Mutations in a nanobody modelled against an F-box protein from Noccaea caerulescens

The starting design was a nanobody (VHH) that lay across a largely helical, acid-rich face of a Noccaea caerulescens F-box protein. All structures and outcomes described here were model predictions, untested by experiment. Residues are numbered sequentially along each chain, not by an antibody scheme.

Target sequence: MMTIEELPSKKSFDDTCLLLRLPEEVIGDISRFLSPSDVCNLSLCCKSLRDILDTEDIWLAQCALVKGLPLSEIVQWRIWVSSYKVLCRLLVDVL

Starting design: QVQLQESGGGLVQAGGSLRLSCKASGITVSNYLLTWYRQAPGKERELVALIFSFGGADTVDSVKGRFTISRDNVQNTVYLEMNNLKPEDTAVYYCNAQHPRLRRQYWGQGTQVTVSS

A model of the two together, with the target as the first chain:
């Protein structure tokens, strides 16, 4: 049971719940306009958003937003890491 | 049984156009990361274009502005529109479907594209 004071996050979660009224593909397209940290934060809000956002092609799309890095190299680098999510974190930290 | 069947390859003169098709059965293409690769003789297979399960698409720099990937969810088919073809585009073109959560992927048999000068 959550207290009313705890629910400032719940008001943010109310906005997150409104996101779930959108089709999954629209939520995926919206993620392309978010930072990697924002995508992570959204995926932690609930199981539904995690299942939509915490996927390989969402995180490949995030990697592809890194300027100056060709898409072909991103795909090749995938074999050296466990996921595109991990790759994206490495790219953000180095670049 | 999952099958990816490429078609639309052939011989074309430089500056010409082709449209490749990849018809899928046994999977629903909108659930997969869909990719076109190509392999020229004596070279490694290289990425050409991809379309995400959520609908965003991208191409490698060498074909940007000339090639367009698209998907028809009703026909369960992936397309590669190739315009202003150059001899260096000569290769076998492969369709690939990769599941976004699983390490499961499928390859087509390939279709030959030959661009003469």
């Amino acid at each position: 049971m959550m207290t009313i004071e705890e629910l400032p996050s719940k008001k943010s979660f109310d906005d997150t719940c409104l996101l779930l009224r959108l089709p999954e593909e629209v939520i995926g397209d919206i993620s392309r306009f978010l930072s990697p940290s924002d995508v992570c934060n959204l995926s932690l809000c609930c199981k539904s958003l995690r299942d939509i956002l915490d996927t390989e092609d969402i995180w490949l799309a995030q990697c592809a937003l890194v300027k100056g890095l060709p898409l072909s190299e991103i795909v090749q680098w995938r074999i050296w890491v466990s996921s595109y999510k991990v790759l994206c974190r490495l790219l953000v930290d180095v670049l | 049984q999952v099958q990816l069947q490429e078609s639309g390859g052939g011989l074309v003169q430089a500056g010409g156009s082709l449209r490749l098709s990849c018809k899928a059965s046994g999977i629903t293409v909108s659930n997969y990361l869909l990719t076109w690769y190509r392999q020229a003789p004596g070279k490694e297979r290289e990425l050409v274009a991809l379309i995400f399960s959520f609908g965003g698409a991208d191409t490698v720099d060498s074909v940007k502005g000339r090639f367009t990937i698209s998907r028809d969810n009703v026909q369960n088919t992936v397309y590669l529109e190739m315009n202003n073809l150059k001899p260096e585009d000569t290769a076998v073109y492969y369709c690939n479907a990769q599941h976004p959560r699983l390490r499961r992927q499928y390859w087509g048999q390939g279709t030959q594209v030959t661009v003469s000068s």

Binder CDR2 supplied most of the contacts: Phe52 and Phe54 rested on the target around Asp57, to which Ser53 hydrogen-bonded. Binder Leu33 in CDR1 also touched target Asp57, while binder Leu47, Leu50 and Asp58 met target Leu71. In CDR3, binder Pro100 and Arg101 engaged target Glu56 and Asp51, respectively. This design was the first lead, and each variant was built on the current lead and compared with it.

Variant 1. Carrying p.Asp58Phe+p.Pro100Asp, the design was predicted to be a much weaker binder than the current lead. Its Asp58 had touched target Leu71, and Pro100 had shared a backbone hydrogen bond with target Glu56. The variant could not be placed reliably. An added carboxylate near target Glu56 may have been repelled, but the two mutations were not separated.

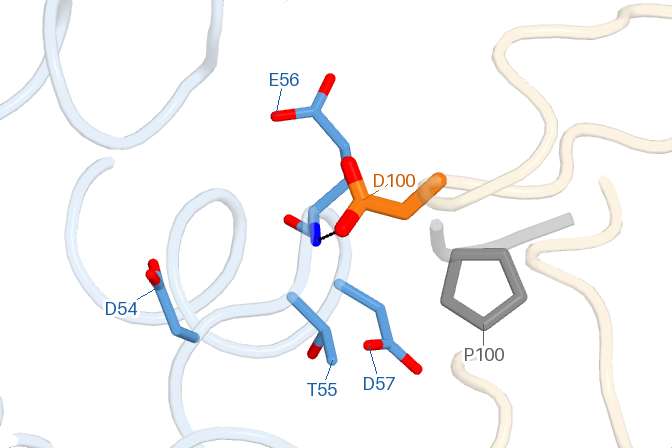
Binder p.Pro100Asp beside target Asp54, Thr55, Glu56 and Asp57, with the old side chain gray, the new one orange and target residues blue. The close-ups each come from a single predicted structure, whose polar contacts are dashed; the description keeps to bonds found in a majority of the models.

Variant 2. Next to the current lead, the p.Phe52Arg variant was predicted to bind far worse. The CDR2 ring had covered target Asp57, Leu60 and Ala61, and no dependable pose emerged without it. Despite the nearby acid, this partly nonpolar patch seemed to suit a flat ring better than a flexible, charged chain.

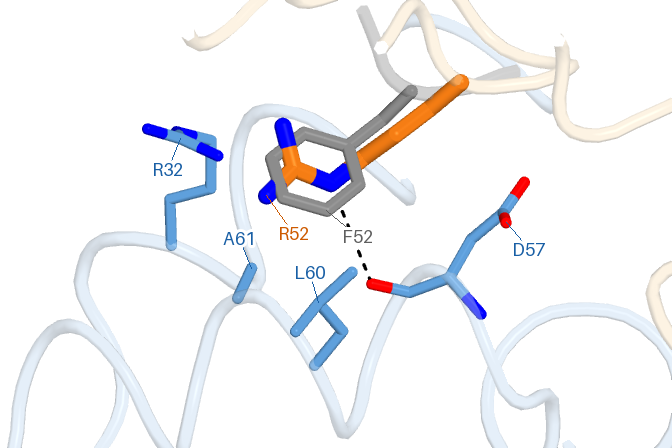
Binder p.Phe52Arg with target Asp57, Leu60 and Ala61.

Variant 3. Once p.Gly56Asp was made, the binder was expected to grip more loosely than the current lead. Gly56 in CDR2 had only grazed target Arg32. Aspartate might have paired with that arginine, but the binding mode became uncertain. The loop may have needed glycine's small size or backbone freedom.

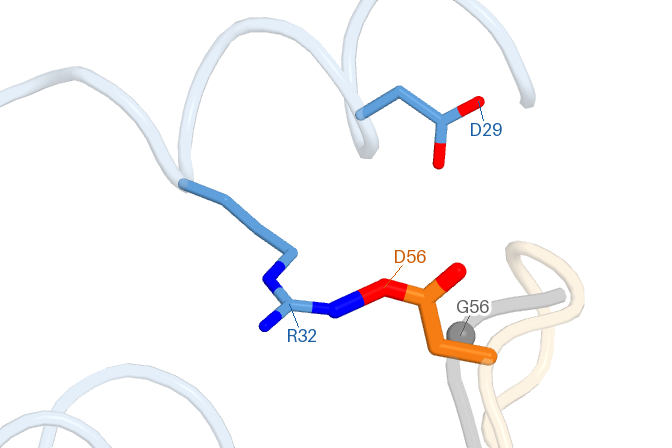
Binder p.Gly56Asp near target Asp29 and Arg32.

Variant 4. The predicted effect of p.Ser53Thr+p.Arg101Gly was weaker binding. Binder Ser53 had hydrogen-bonded to target Asp57, and binder Arg101 had formed a salt bridge and a hydrogen bond with target Asp51, although close to the like charge of target Arg50. The model gave no clear placement. Either the lost salt bridge or threonine's extra branch could have been responsible.

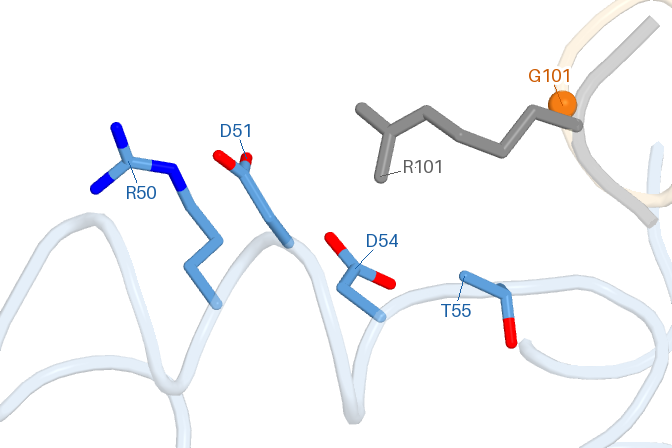
Binder p.Arg101Gly with target Arg50, Asp51, Asp54 and Thr55.

Variant 5. After p.Phe54Met+p.Thr59Ile+p.Arg103Lys, the binder was expected to bind far more loosely, and its position was unresolved. Binder Phe54 had lain against target Glu25, Gly28, Arg32, Asp57 and Ile58, whereas Thr59 and Arg103 had made no lasting contact. Loss of the ring was therefore the most plausible cause, though it was not isolated.

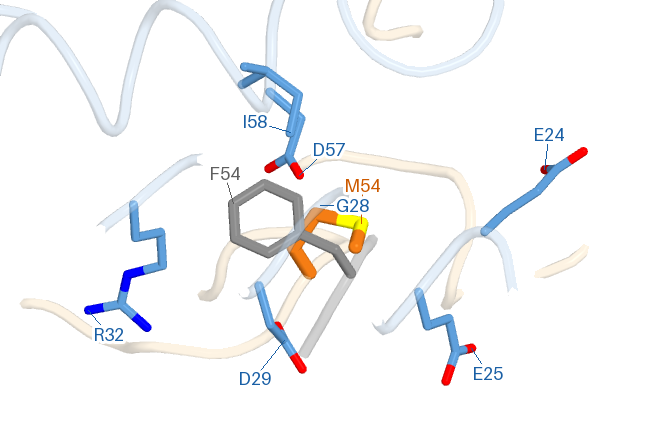
Binder p.Phe54Met among target Glu25, Gly28, Arg32, Asp57 and Ile58.

Variant 6. Carrying p.Ser53Tyr+p.Thr59Val, the design was modelled as a stronger binder and became the current lead. Binder residue 53 exchanged its hydrogen bonds to target Asp57 for ring packing against target Glu24, Glu25 and Asp57, while binder Val59 just brushed target Leu71. Binder Val60 reached target Ser72, and binder Arg101 gained a salt bridge to target Glu24, although the Pro100 backbone bond was lost. The larger contact surface may have helped, but neither mutation was tried alone.

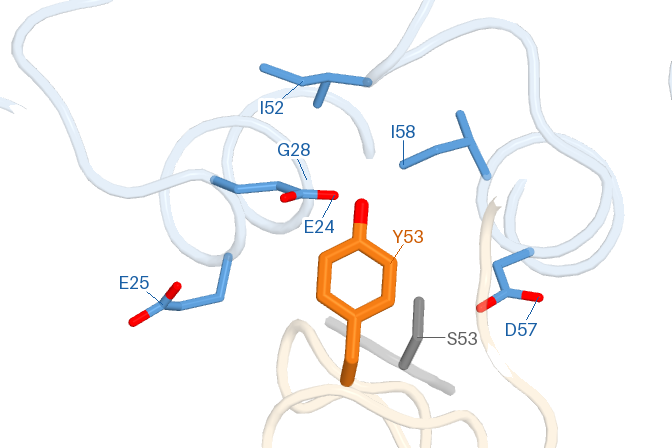
Binder p.Ser53Tyr with target Glu24, Glu25 and Asp57.

Variant 7. Next to the current lead, the p.Tyr53Met+p.Gly56Arg variant was computed to bind far worse and had no trustworthy pose. It removed the ring lying on target Glu24, Glu25 and Asp57 and put a long cation where glycine had skirted target Arg32. Together with variant 3, this suggested that binder position 56 tolerated side chains poorly, whichever their charge.

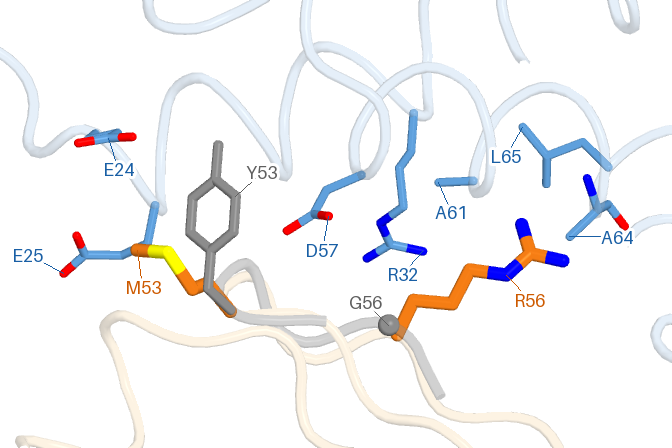
Binder p.Tyr53Met+p.Gly56Arg laid onto the earlier design's pose, with target Glu24, Glu25, Arg32 and Asp57.

Variant 8. Once p.Leu33Phe+p.Tyr53Ser+p.Val59Thr was made, the binder was predicted to hold the target less tightly than the current lead. The two reversions accompanied a return of the Ser53 and Pro100 hydrogen bonds and loss of the salt bridge from binder Arg101 to target Glu24. Binder Phe33 touched target Leu60 as well as Asp57, but the combination still fell short.

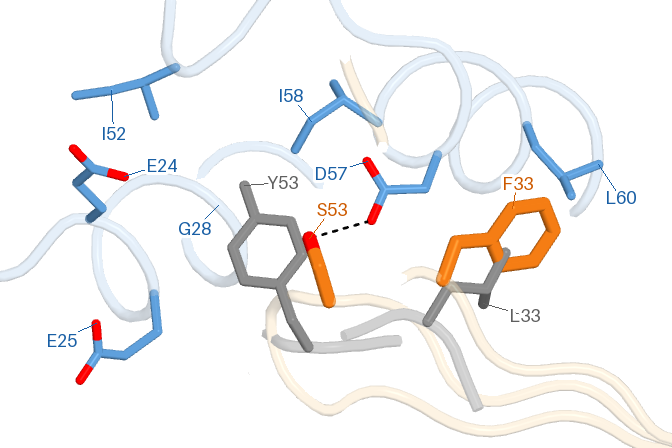
Binder p.Tyr53Ser+p.Leu33Phe with target Glu24, Glu25, Asp57 and Leu60.

Variant 9. The computed effect of p.Phe52Tyr was stronger binding, and the mutation was carried forward. The ring still covered target Asp57, Leu60 and Ala61, with no hydrogen bond evident for the new hydroxyl. Its neighbours shifted: binder Tyr53 left target Glu24 and Glu25, settled on target Thr55 and hydrogen-bonded to the backbone of target Ile52 and, through its own backbone, to target Asp57. Binder Phe54 also left target Glu25. The gain may have come from this reseating of CDR2.

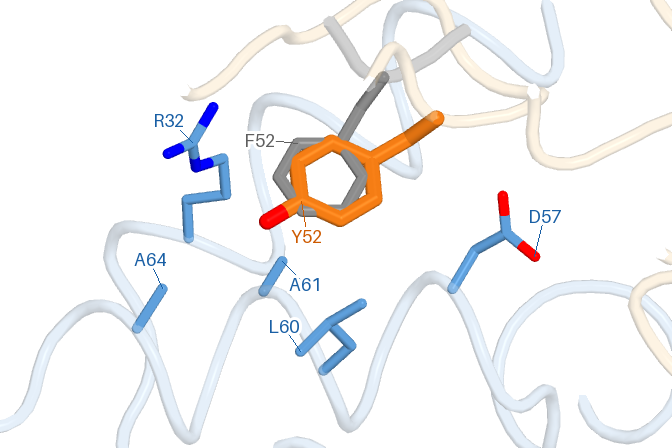
Binder p.Phe52Tyr with target Asp57, Leu60, Ala61 and Ala64.

Variant 10. After p.Gln98Lys, the binder was predicted to bind more tightly and became the current lead. Gln98 in CDR3 had marginally touched target Glu56, and lysine made no persistent contact. Direct contacts thus did not explain the gain, though longer-range attraction to the acidic surface could have.

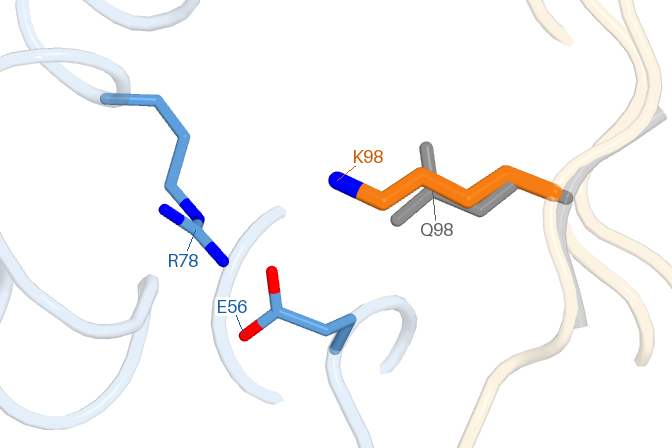
Binder p.Gln98Lys near target Glu56 and Arg78.

Variant 11. Carrying p.Lys98Glu, the design was expected to be a weaker binder than the current lead. Where lysine had made no contact, glutamate brought a negative charge close to target Glu56. The predicted order of lysine, glutamine and glutamate was consistent with a charge effect.

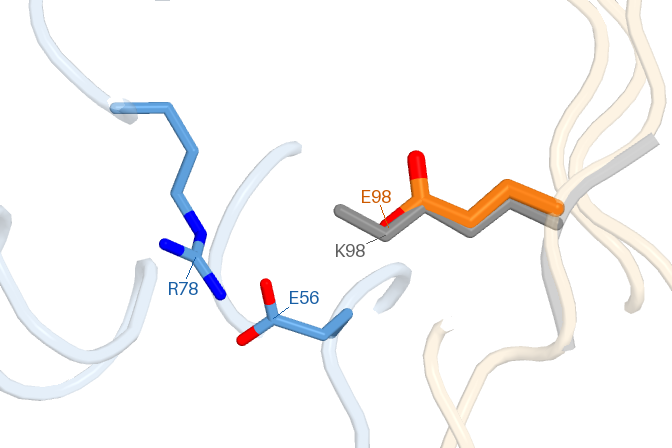
Binder p.Lys98Glu near target Glu56 and Arg78.

Variant 12. Next to the current lead, the p.His99Asp variant was predicted to bind worse. Neither residue held a contact with the target, but binder Arg101 lost its packing against target Thr55. The effect appeared indirect, perhaps through CDR3 shape or added negative charge.

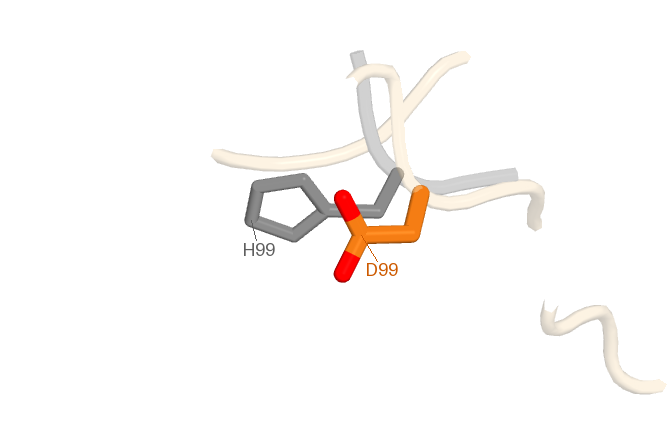
Binder p.His99Asp, with no target residue close enough to be drawn.

Variant 13. Once p.Leu33Met+p.Tyr52Trp+p.Asp58Gln was made, the modelled grip was far looser, and no reliable pose was found. In the current lead, binder Leu33 and Tyr52 both touched target Asp57, and binder Asp58 by now formed a salt bridge with target Arg32. Glutamine removed that charge pairing, and tryptophan may have been too bulky over target Leu60 and Ala61. Their individual costs remained unknown.

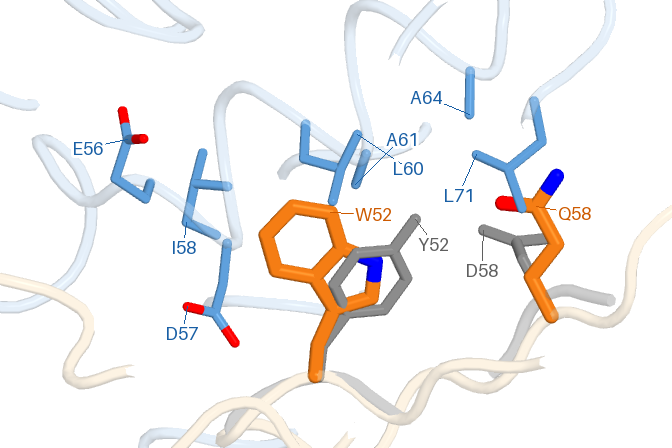
Binder p.Tyr52Trp+p.Asp58Gln laid onto the earlier design's pose, with target Asp57, Leu60, Ala61 and Leu71.

Variant 14. The predicted effect of p.Tyr52Phe+p.Tyr53Phe+p.Phe54Tyr was much weaker binding, with the placement left in doubt. All three rings remained, but their hydroxyls changed. This undid variant 9, removed the group able to bond to target Ile52, and added a polar tip where binder Phe54 had met target Gly28, Asp57 and Ile58. Aromatic character alone was apparently not enough.

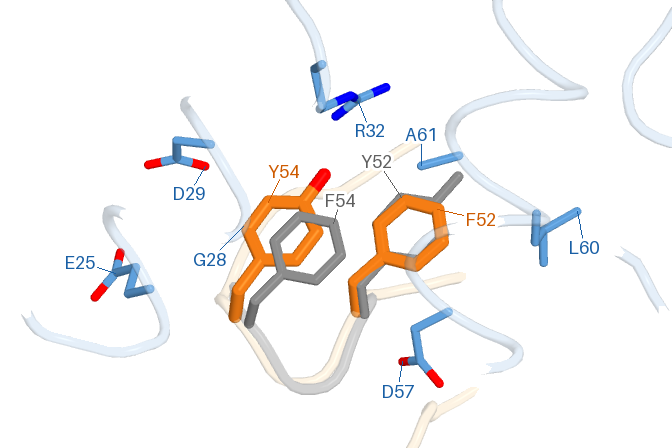
Binder p.Phe54Tyr+p.Tyr52Phe laid onto the earlier design's pose, with target Gly28, Asp57, Leu60 and Ala61.

Variant 15. After p.Tyr32Ser+p.Phe54Pro, the binder was computed to bind far more loosely and could not be positioned with confidence. Its Tyr32 in CDR1 had only skimmed target Asp57, so the larger loss was probably Phe54. Proline could hardly have covered target Gly28 and Ile58 as the ring did, and may have distorted CDR2.

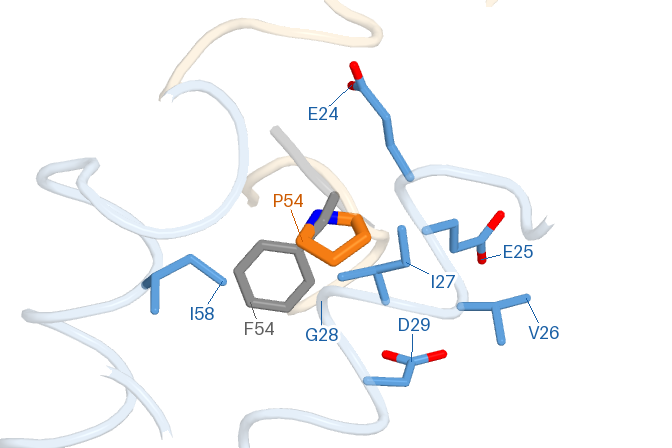
Binder p.Phe54Pro laid onto the earlier design's pose, with target Glu25, Gly28 and Ile58.

Variant 16. Carrying p.Leu33Phe alone, the design was modelled as a much weaker binder than the current lead. As in variant 8, the ring added target Leu60 to the contact with Asp57, and binder Phe54 regained target Glu25. However, binder Asp58 lost its salt bridge to target Arg32, and binder Arg101 lost its hydrogen bond to the backbone of target Asp51. The rigid ring may have nudged the binder out of register.

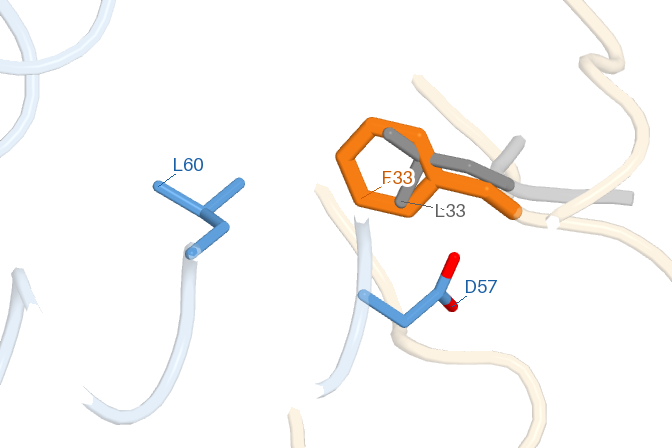
Binder p.Leu33Phe with target Asp57 and Leu60.

Variant 17. Next to the current lead, the p.Tyr32Arg+p.Tyr53Ala variant was predicted to bind far worse. Binder Arg32 found no steady partner where tyrosine had grazed target Asp57. Binder Ala53 kept the backbone hydrogen bond to Asp57 but lost the ring packing and the bond to target Ile52. A new contact between binder Phe54 and target Ala61 apparently did not compensate.

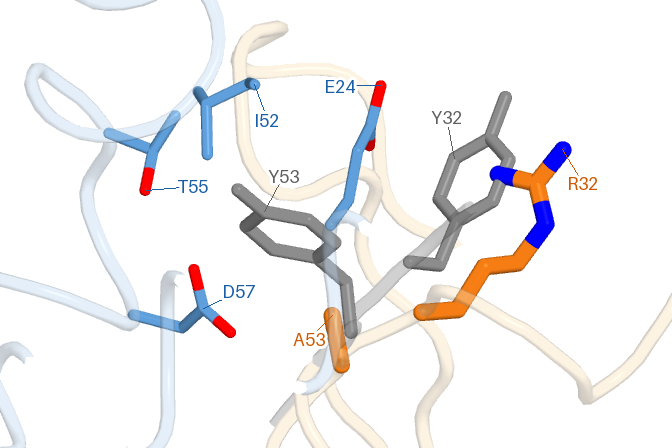
Binder p.Tyr53Ala+p.Tyr32Arg with target Ile52, Thr55 and Asp57.

Variant 18. Once p.Leu33Arg+p.Tyr53Phe+p.Pro100Arg was made, the binder was expected to grip more tightly, and it became the current lead. Binder Arg33 lay against target Asp57 and Leu60, as phenylalanine had, but also formed a salt bridge with Asp57. Binder Arg100 traded proline's contacts with target Thr55 and Glu56 for a salt bridge to target Glu24, and binder Arg101 left Thr55. Binder Phe53 lost the bond to target Ile52 but kept its packing and backbone hydrogen bond. The new charge pairs plausibly outweighed the losses, although no mutation could be credited alone.

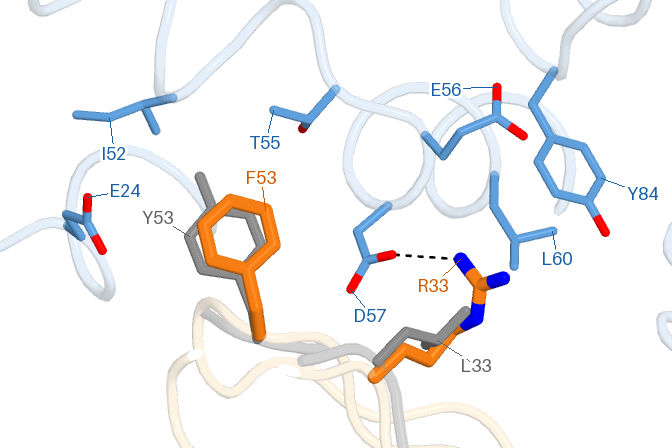
Binder p.Tyr53Phe+p.Leu33Arg with target Ile52, Thr55, Asp57 and Leu60.

Variant 18 was the best design overall, with a confidently modelled interface and much stronger predicted binding than the start. Relative to that start, it carried p.Leu33Arg+p.Phe52Tyr+p.Ser53Phe+p.Thr59Val+p.Gln98Lys+p.Pro100Arg.

Final design: QVQLQESGGGLVQAGGSLRLSCKASGITVSNYRLTWYRQAPGKERELVALIYFFGGADVVDSVKGRFTISRDNVQNTVYLEMNNLKPEDTAVYYCNAKHRRLRRQYWGQGTQVTVSS

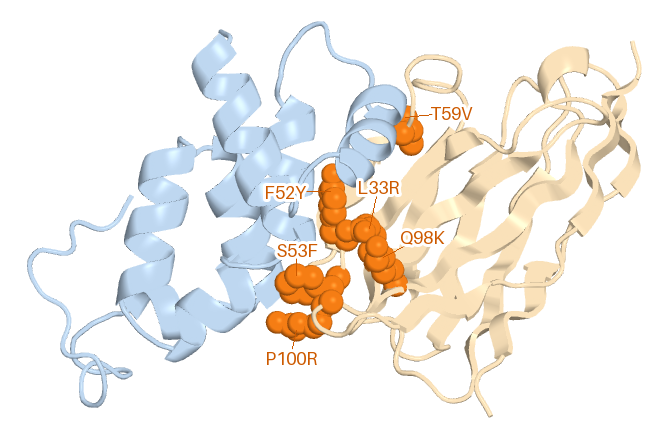
The whole final complex, with the target pale blue, the binder pale orange and side chains that differ from the start as orange spheres.

The predictions favored three binder rings around target Asp57: tyrosine at 52 over target Leu60 and Ala61, phenylalanine or tyrosine at 53 against target Thr55, and phenylalanine at 54 against target Gly28 and Ile58. Binder Leu47, Leu50 and Val60 provided nonpolar contact with target Leu71. Around this core, the favored design paired binder Arg33 with target Asp57, binder Arg100 with target Glu24 and binder Asp58 with target Arg32, and held lysine at 98 and glycine at 56. The predictions disfavored acids at binder positions 98 and 99, aspartate at 56, phenylalanine at 33 and arginine at 52. Every variant that replaced one of the three rings with a nonaromatic residue also fared worse, although most carried other mutations too.